The site on this YkgJ family cysteine cluster protein from Myxococcales poses a mixed chemical problem. Its helices present nonpolar side chains among arginines, lysine and acidic residues, so a binder has to cover greasy surface while accommodating charges of both signs.

The target sequence is: MSEQDKGAARDVRERYRELAAKVDTFFTRVQSRHGSAMQCKAGCTACCHVRLSVTALEASVIREGLAGLPEEERVRLAHRAKQGAPGACPALEADGRCAIYTWRPLVCRSHGVPIRHREPDGETSVSACEKNFEAGAGLPDVSPDCVLDQTTLSTVLGALDAAYADARGARRGERIRLDTLLGDSLL

The starting binder, a 126-residue nanobody, is: QVQLQESGGGLVQAGGSLRLSCAASGSIEGYFLMGWYRQAPGKEREFVAGIFSGGLTAYADSVKGRFTISRDNAKNTVYLQMNSLKPEDTAVYYCAVLLLYVDYDDTDDAGFSTYWGQGTQVTVSS

Folding the sequences together gives this model.
């Protein structure tokens, strides 16, 4: 890879970190204004019981974070991931915390807030985690600036991931399973 | 609010070129991504090209190497140079500004919003 290509890949990773930080700030705003309607707190694991796949860009950030963990912790995560048990994310610790919280995928940062979805026909709807906003009944009372536009977020992440693939000479659109990513963390 | 005015669309023979322009009324500084989407009859609107603040550009696979996006900050204008046009490029092209700015203490928060232009038709004949 040329020095120009390495610089481009670094720029894309920095833009992704900014995007992730903006999503975290958005989540904090929603909690500040509507926290009584939210159950997203330490120990809530409702969204941690699905299999996730991530973009190559997200995977690169998670790999960097994993490399900084103590070897004992990496071994524990890899072992749990290789068991392949359905029903729980391998990053979920026994105490209900996420072992990769700082580097968690974008979807894990936005879960729990009201999200505007755009259907192929152009119609929109708003939904949230069923533990929040009285399982949807509270959504009409949410401030418009506390509704996250999924299409905008997906488009920006997709554009960044495509640029990341191009900077590395890699195939665009690669998805990596989180359990595979964590299972390989010792490599 | 930001208003977007596209221009430069039209009819062109396959292999030809067009240059689209999108002028914003108001400042586009601080926006996360500005760019172009297109929608062909019977298809979903799809991303074509974008320029991030700071100058990073991104392109859809179908247009990479043929289209070039650029920005003139002094004129609040984004350009899409479209070369080697194909019939498959026929669509309505929309300028878009994607705002991801969230100021924790600011009550005038636009959040994660997209502003759209009215669209300009590009037709590429075989």
């Amino acid at each position: 890879m040329s020095e120009q290509d390495k610089g481009a890949a670094r720029d894309v990773r920095e833009r992704y970190r900014e995007l992730a930080a903006k999503v975290d700030t958005f989540f904090t705003r929603v909690q500040s204004r509507h926290g009584s309607a939210m159950q997203c707190k330490a120990g809530c694991t409702a969204c941690c019981h699905v299999r996730l796949s991530v973009t190559a860009l997200e995977a690169s950030v998670i790999r960097e974070g994993l490399a900084g963990l103590p070897e004992e912790e990496r071994v524990r995560l890899a072992h749990r991931a290789k068991q392949g048990a359905p029903g729980a994310c391998p990053a979920l610790e026994a105490d209900g915390r996420c072992a990769i919280y700082t580097w968690r995928p974008l979807v894990c940062r936005s879960h729990g807030v009201p999200i505007r979805h755009r259907e192929p026909d152009g119609e929109t709807s708003v939904s949230a985690c069923e533990k929040n906003f009285e399982a949807g009944a509270g959504l009409p009372d949410v401030s418009p600036d506390c509704v996250l536009d999924q299409t905008t977020l997906s488009t920006v992440l997709g554009a960044l991931d495509a640029a990341y693939a191009d900077a590395r000479g890699a195939r665009r659109g690669e998805r990596i399973r989180l359990d595979t990513l964590l299972g390989d963390s010792l490599l | 609010q930001v208003q977007l005015q596209e221009s430069g669309g039209g009819l062109v023979q396959a292999g030809g070129s067009l240059r689209l322009s999108c002028a914003a009324s108001g400042s586009i500084e601080g926006y996360f991504l500005m760019g172009w989407y297109r929608q062909a009859p019977g298809k979903e609107r799809e991303f074509v090209a974008g320029i991030f603040s700071g100058g990073l550009t991104a392109y859809a696979d179908s247009v990479k190497g043929r289209f070039t996006i650029s920005r003139d900050n002094a004129k609040n204008t984004v350009y899409l140079q479209m070369n080697s046009l194909k019939p498959e490029d026929t669509a309505v092209y929309y300028c878009a500004v994607l705002l991801l700015y969230v100021d924790y203490d600011d009550t005038d928060d636009a959040g994660f919003s997209t502003y759209w232009g009215q669209g300009t038709q590009v037709t590429v004949s075989s």

All structures and binding effects here are computed with a model, not measured. Numbering runs sequentially along each chain rather than following an antibody scheme, and residues belong to the binder unless assigned to the target. Each trial mutates the incumbent, the best design so far.

## Trial 1

After the mutation D to N at position 103, in CDR3, does predicted binding go down?

Yes, it goes down, and the starting design stays. D103 hydrogen-bonds through its backbone to target R29, whereas the variant cannot be placed reliably. Asparagine has the same backbone, so the cost may lie in losing negative charge near the arginine.

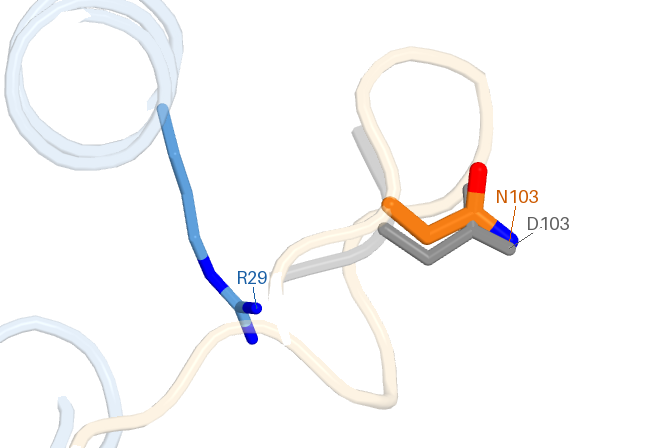
D to N at position 103 beside target R29, with the old side chain gray, the new one orange and the target blue. Throughout, dashed lines are the polar contacts of just the one model drawn; the text follows the consensus of the predictions, so the two can differ.

## Trial 2

Is a variant with Y to D at position 104 and D to T at position 109 expected to bind worse?

No, it is predicted to bind about equally, and neither mutation is kept. In CDR3, Y104 only grazes target T25, T28, R29 and S32, while D109 rests against target R29. Neither replacement holds a contact, which suggests that these interactions are dispensable or offset elsewhere.

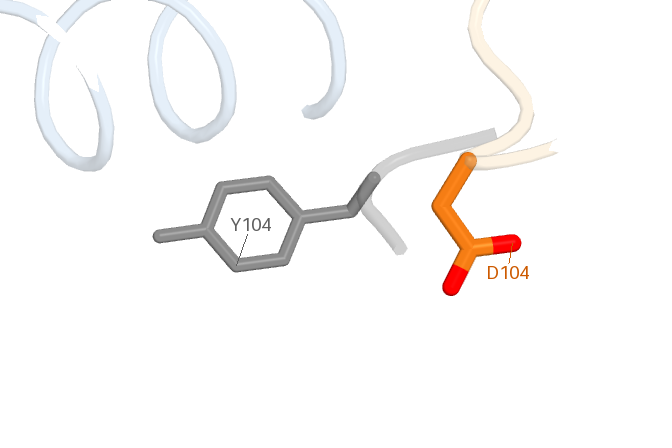
Y to D at position 104, with the old binder overlaid on the new pose.

## Trial 3

Would Y to S at position 104, alone, make a stronger or a weaker candidate?

Neither; it seems equivalent in the model, so the incumbent stands. Serine gives up the tyrosine's glancing contacts, again suggesting that the ring contributes little.

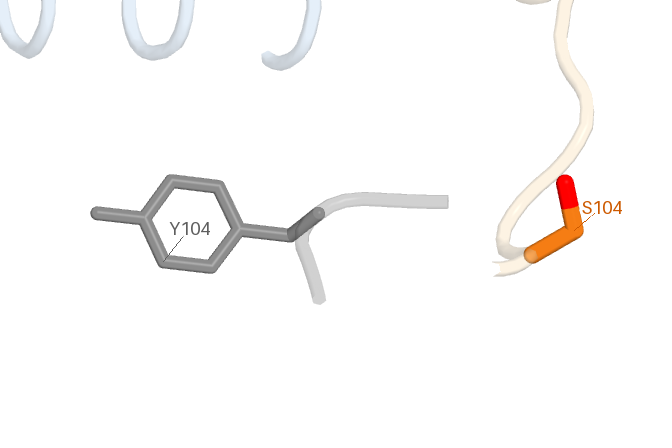
Y to S at position 104, with the old binder overlaid on the new pose.

## Trial 4

With Y to D at position 101, does the modelled binder hold more tightly or more loosely than the incumbent?

More tightly, by prediction, and it becomes the incumbent. Y101, in CDR3, brushes target K22, while D101 has no stable partner. The contacts do not explain the gain; shedding bulk or adding negative charge near a basic surface might help.

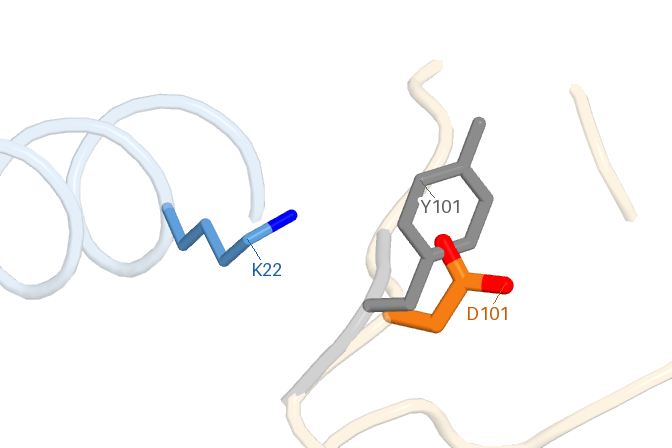
Y to D at position 101, with target K22.

## Trial 5

Would F to L at position 112 tighten or loosen the predicted grip?

Loosen it, so F112 stays. This CDR3 ring lies against target K22, V23, F26, L148 and L153. Leucine reaches only target V23 and L148, and V102 also loses its packing against target T25 and F26. A smaller hydrophobic side chain apparently cannot span this patch.

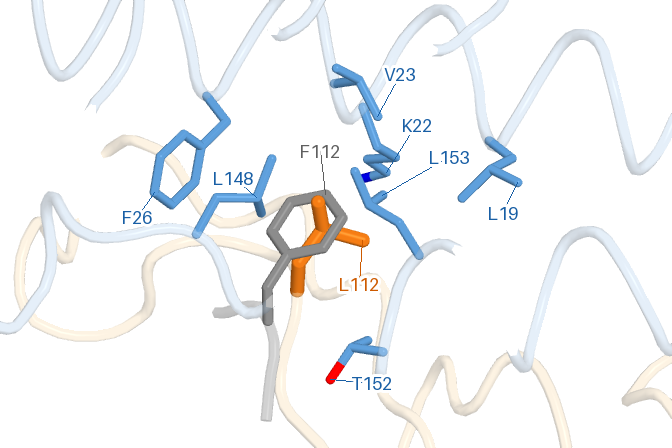
F to L at position 112, among target residues including K22, V23, F26, L148 and L153.

## Trial 6

Should S to D at position 53, paired with D to S at position 101, be avoided?

Not necessarily; the pair is predicted to be neutral, and is not adopted. In CDR2, S53 hydrogen-bonds to target R15, and D53 does so through its backbone, with no salt bridge. S101 merely skims target R29. Either aspartate is unnecessary at position 101, or the mutations compensate for each other.

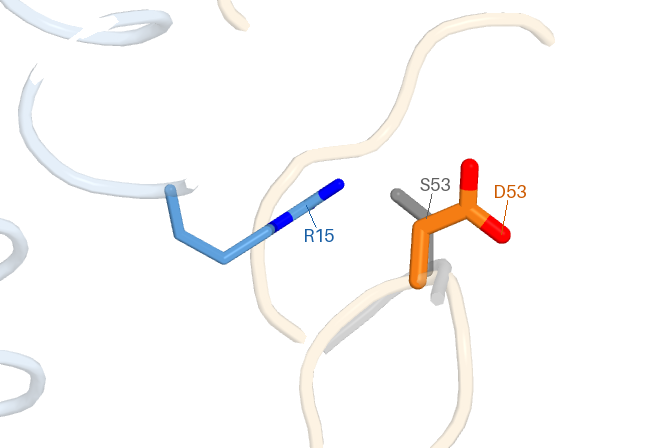
S to D at position 53, with target R15.

## Trial 7

After F to I at position 32 and F to L at position 52, does computed binding fall?

Yes, it falls sharply, and both are discarded. In the incumbent, F32 of CDR1 covers target R15 and V156, and F52 of CDR2 covers target A159 and L160. The variant has no trustworthy pose. Smaller aliphatic groups may replace these broad rings poorly, though their separate effects are unknown.

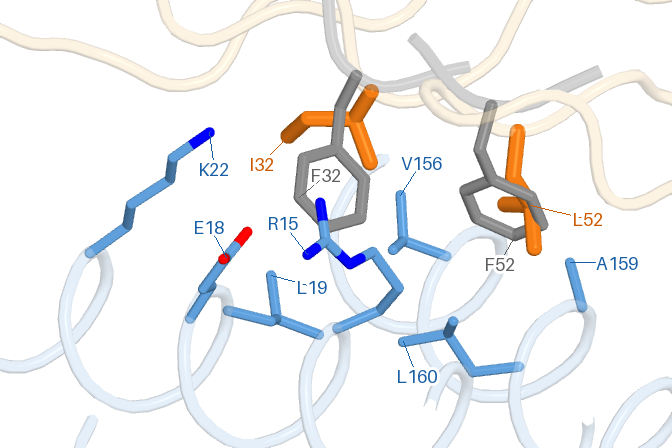
F to I at position 32 and F to L at position 52, with target residues including R15, V156, A159 and L160.

## Trial 8

Is a variant with L to M at position 56 and D to Y at position 101 expected to bind worse?

Yes, far worse in the prediction, and the incumbent remains. L56, in CDR2, leans on target V12, while D101 has no lasting contact; the model finds no dependable placement for the variant. Undoing the gain of trial 4 plausibly contributes, so methionine cannot be assigned the blame.

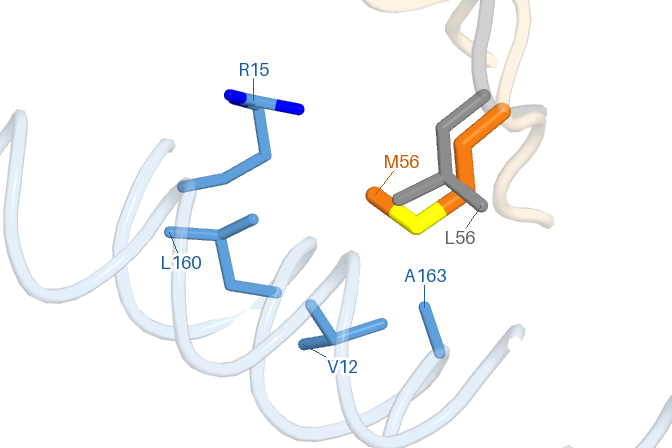
L to M at position 56, with target V12, R15, L160 and A163.

## Trial 9

Would T to P at position 107 with D to V at position 109 make a stronger or a weaker candidate?

Stronger, the model suggests, and both enter the incumbent. T107 grazes target D145, and D109 by now has no steady partner; both replacements lightly touch target P144 and D145. New backbone hydrogen bonds join G111 to target V147 and F112 to target T152, although D61 loses its salt bridge to target R172. Proline may stiffen CDR3, and valine may relieve repulsion from the target's aspartate, but neither is tested alone.

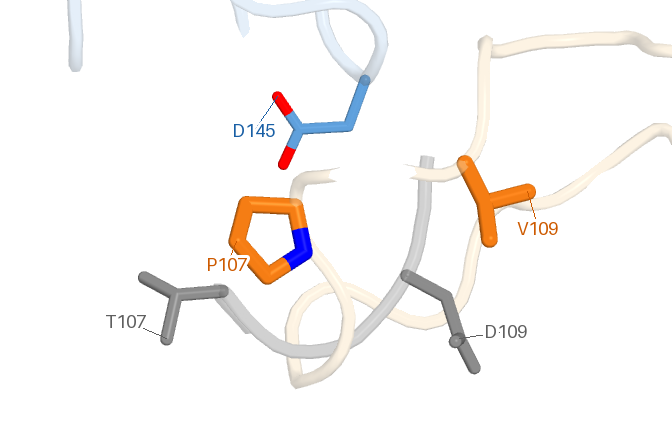
T to P at position 107 and D to V at position 109, with target D145 and the old binder overlaid on the new pose.

## Trial 10

With P to D at position 107 and V to T at position 109, is modelled binding tighter or looser?

Much looser, so P107 and V109 stay. D107 still skims target D145, T109 has no stable contact, and both backbone bonds gained in trial 9 disappear. Like charges in proximity and a more flexible loop are plausible causes.

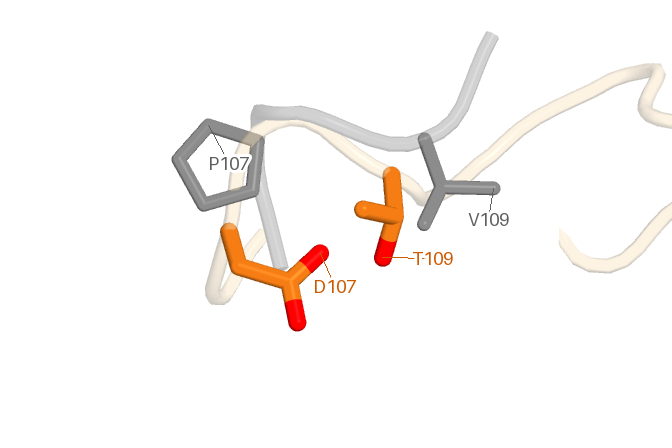
P to D at position 107 and V to T at position 109, with the old binder overlaid on the new pose.

## Trial 11

Would F to L at position 32, F to I at position 52 and V to L at position 102 together tighten or loosen the predicted grip?

Loosen it, and none is kept. L32 retains target L19 and V156 but loses target K22, while I52 reaches target A159 as well as L160. L102 trades a backbone hydrogen bond to target R29 for packing against target K22, T25 and F26. Elsewhere, salt bridges appear, but F47 and F112 lose some packing. The missing rings may outweigh the gains, though no mutation is isolated.

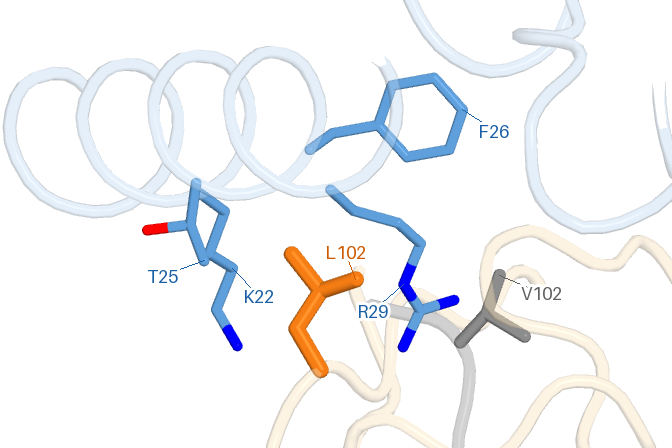
V to L at position 102, with target K22, T25, F26 and R29 and the old binder overlaid on the new pose.

## Trial 12

Should F to V at position 112 be avoided?

Yes, predicted binding drops steeply, and F112 is retained. Valine holds none of the ring's contacts, including those with target V23, F26 and L153, and the binder shifts position. The decline from phenylalanine through leucine to valine suggests that this position needs size and reach.

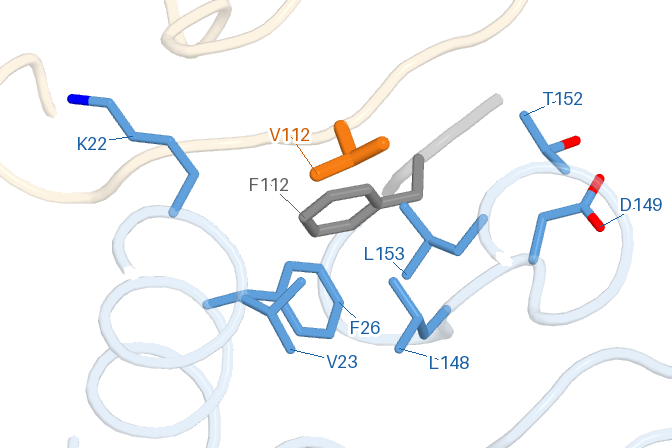
F to V at position 112, with target residues including V23, F26, L148, T152 and L153.

## Trial 13

After L to N at position 33, in CDR1, does predicted binding go down?

Yes, a long way, so L33 stays. Leucine only brushes target V156, and asparagine makes no firm contact. Yet V102, G111 and F112 all lose backbone hydrogen bonds to the target. The nonpolar leucine may therefore support the shape of CDR3 from within the binder.

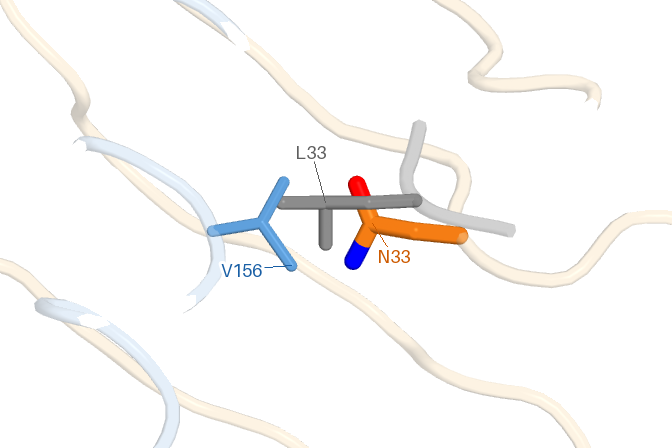
L to N at position 33, with target V156.

## Trial 14

Is a variant with F to M at position 32 and A to Y at position 110 expected to bind worse?

No, computed binding is about equal, and the incumbent holds. M32 keeps target L19 and V156 and exchanges target K22 for R15. In CDR3, Y110 settles against target P144 and D145, which alanine only grazes. Flexible methionine may substitute adequately for the ring, or tyrosine may offset a loss.

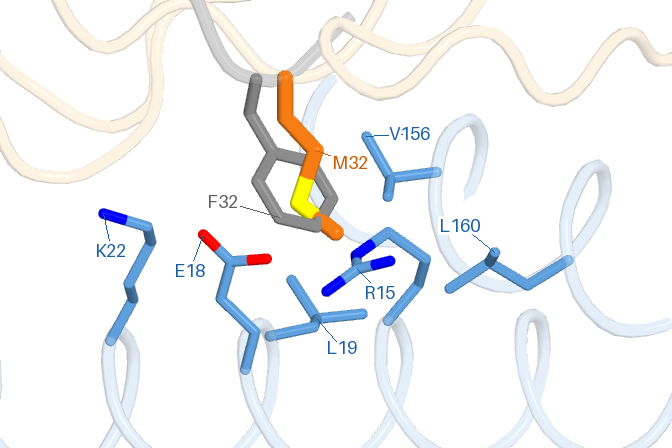
F to M at position 32, with target residues including R15, L19, K22 and V156.

## Trial 15

Would S to T at position 53, A to S at position 58 and S to A at position 113 make a stronger or a weaker candidate?

Stronger, by prediction, and all three are adopted. S58, in CDR2, keeps alanine's packing against target A159 and adds a hydrogen bond to that residue's backbone; F52 also gains contact there. Position 53 has no steady partner before or after, and position 113 still just skims target T152. The new hydroxyl is a plausible contributor, but is not isolated. The backbone bonds from trial 9 vanish, so they appear not to be essential.

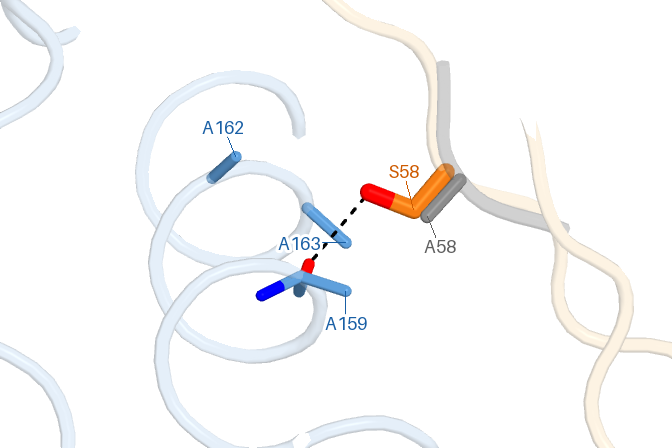
A to S at position 58, with target A159, A162 and A163.

## What the predictions favor

The best design overall is: QVQLQESGGGLVQAGGSLRLSCAASGSIEGYFLMGWYRQAPGKEREFVAGIFTGGLTSYADSVKGRFTISRDNAKNTVYLQMNSLKPEDTAVYYCAVLLLDVDYDDPDVAGFATYWGQGTQVTVSS

It carries T53, S58, D101, P107, V109 and A113, and is predicted to bind far better than the start, with moderate confidence in the modelled interface.

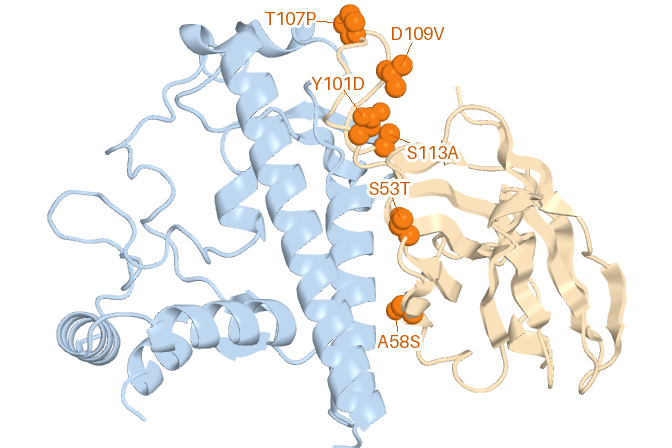
The final complex, with the target pale blue, the binder pale orange and the mutated side chains as orange spheres.

The predictions favor a large aromatic side chain at position 112, spanning target K22, V23, F26, L148 and L153. They also favor broad hydrophobic groups at position 32, against target L19 and V156, and position 52, against target A159 and L160. Phenylalanine serves at both, methionine may suffice at 32, and leucine at 33 appears to provide support.

Around this core, the favored design offers a small hydrogen-bond donor at 58, backbone bonds from V102 and Y104 to target R29, and a salt bridge from K64 to target D166, which no trial tests. The model prefers aspartate to tyrosine at 101 and favors the P107 and V109 pair, while the side chain at 104 seems to matter little. It disfavors shrinking F112, replacing both F32 and F52 with branched aliphatic residues, placing asparagine at 33 or 103, and bringing the D107 and T109 pair near target D145.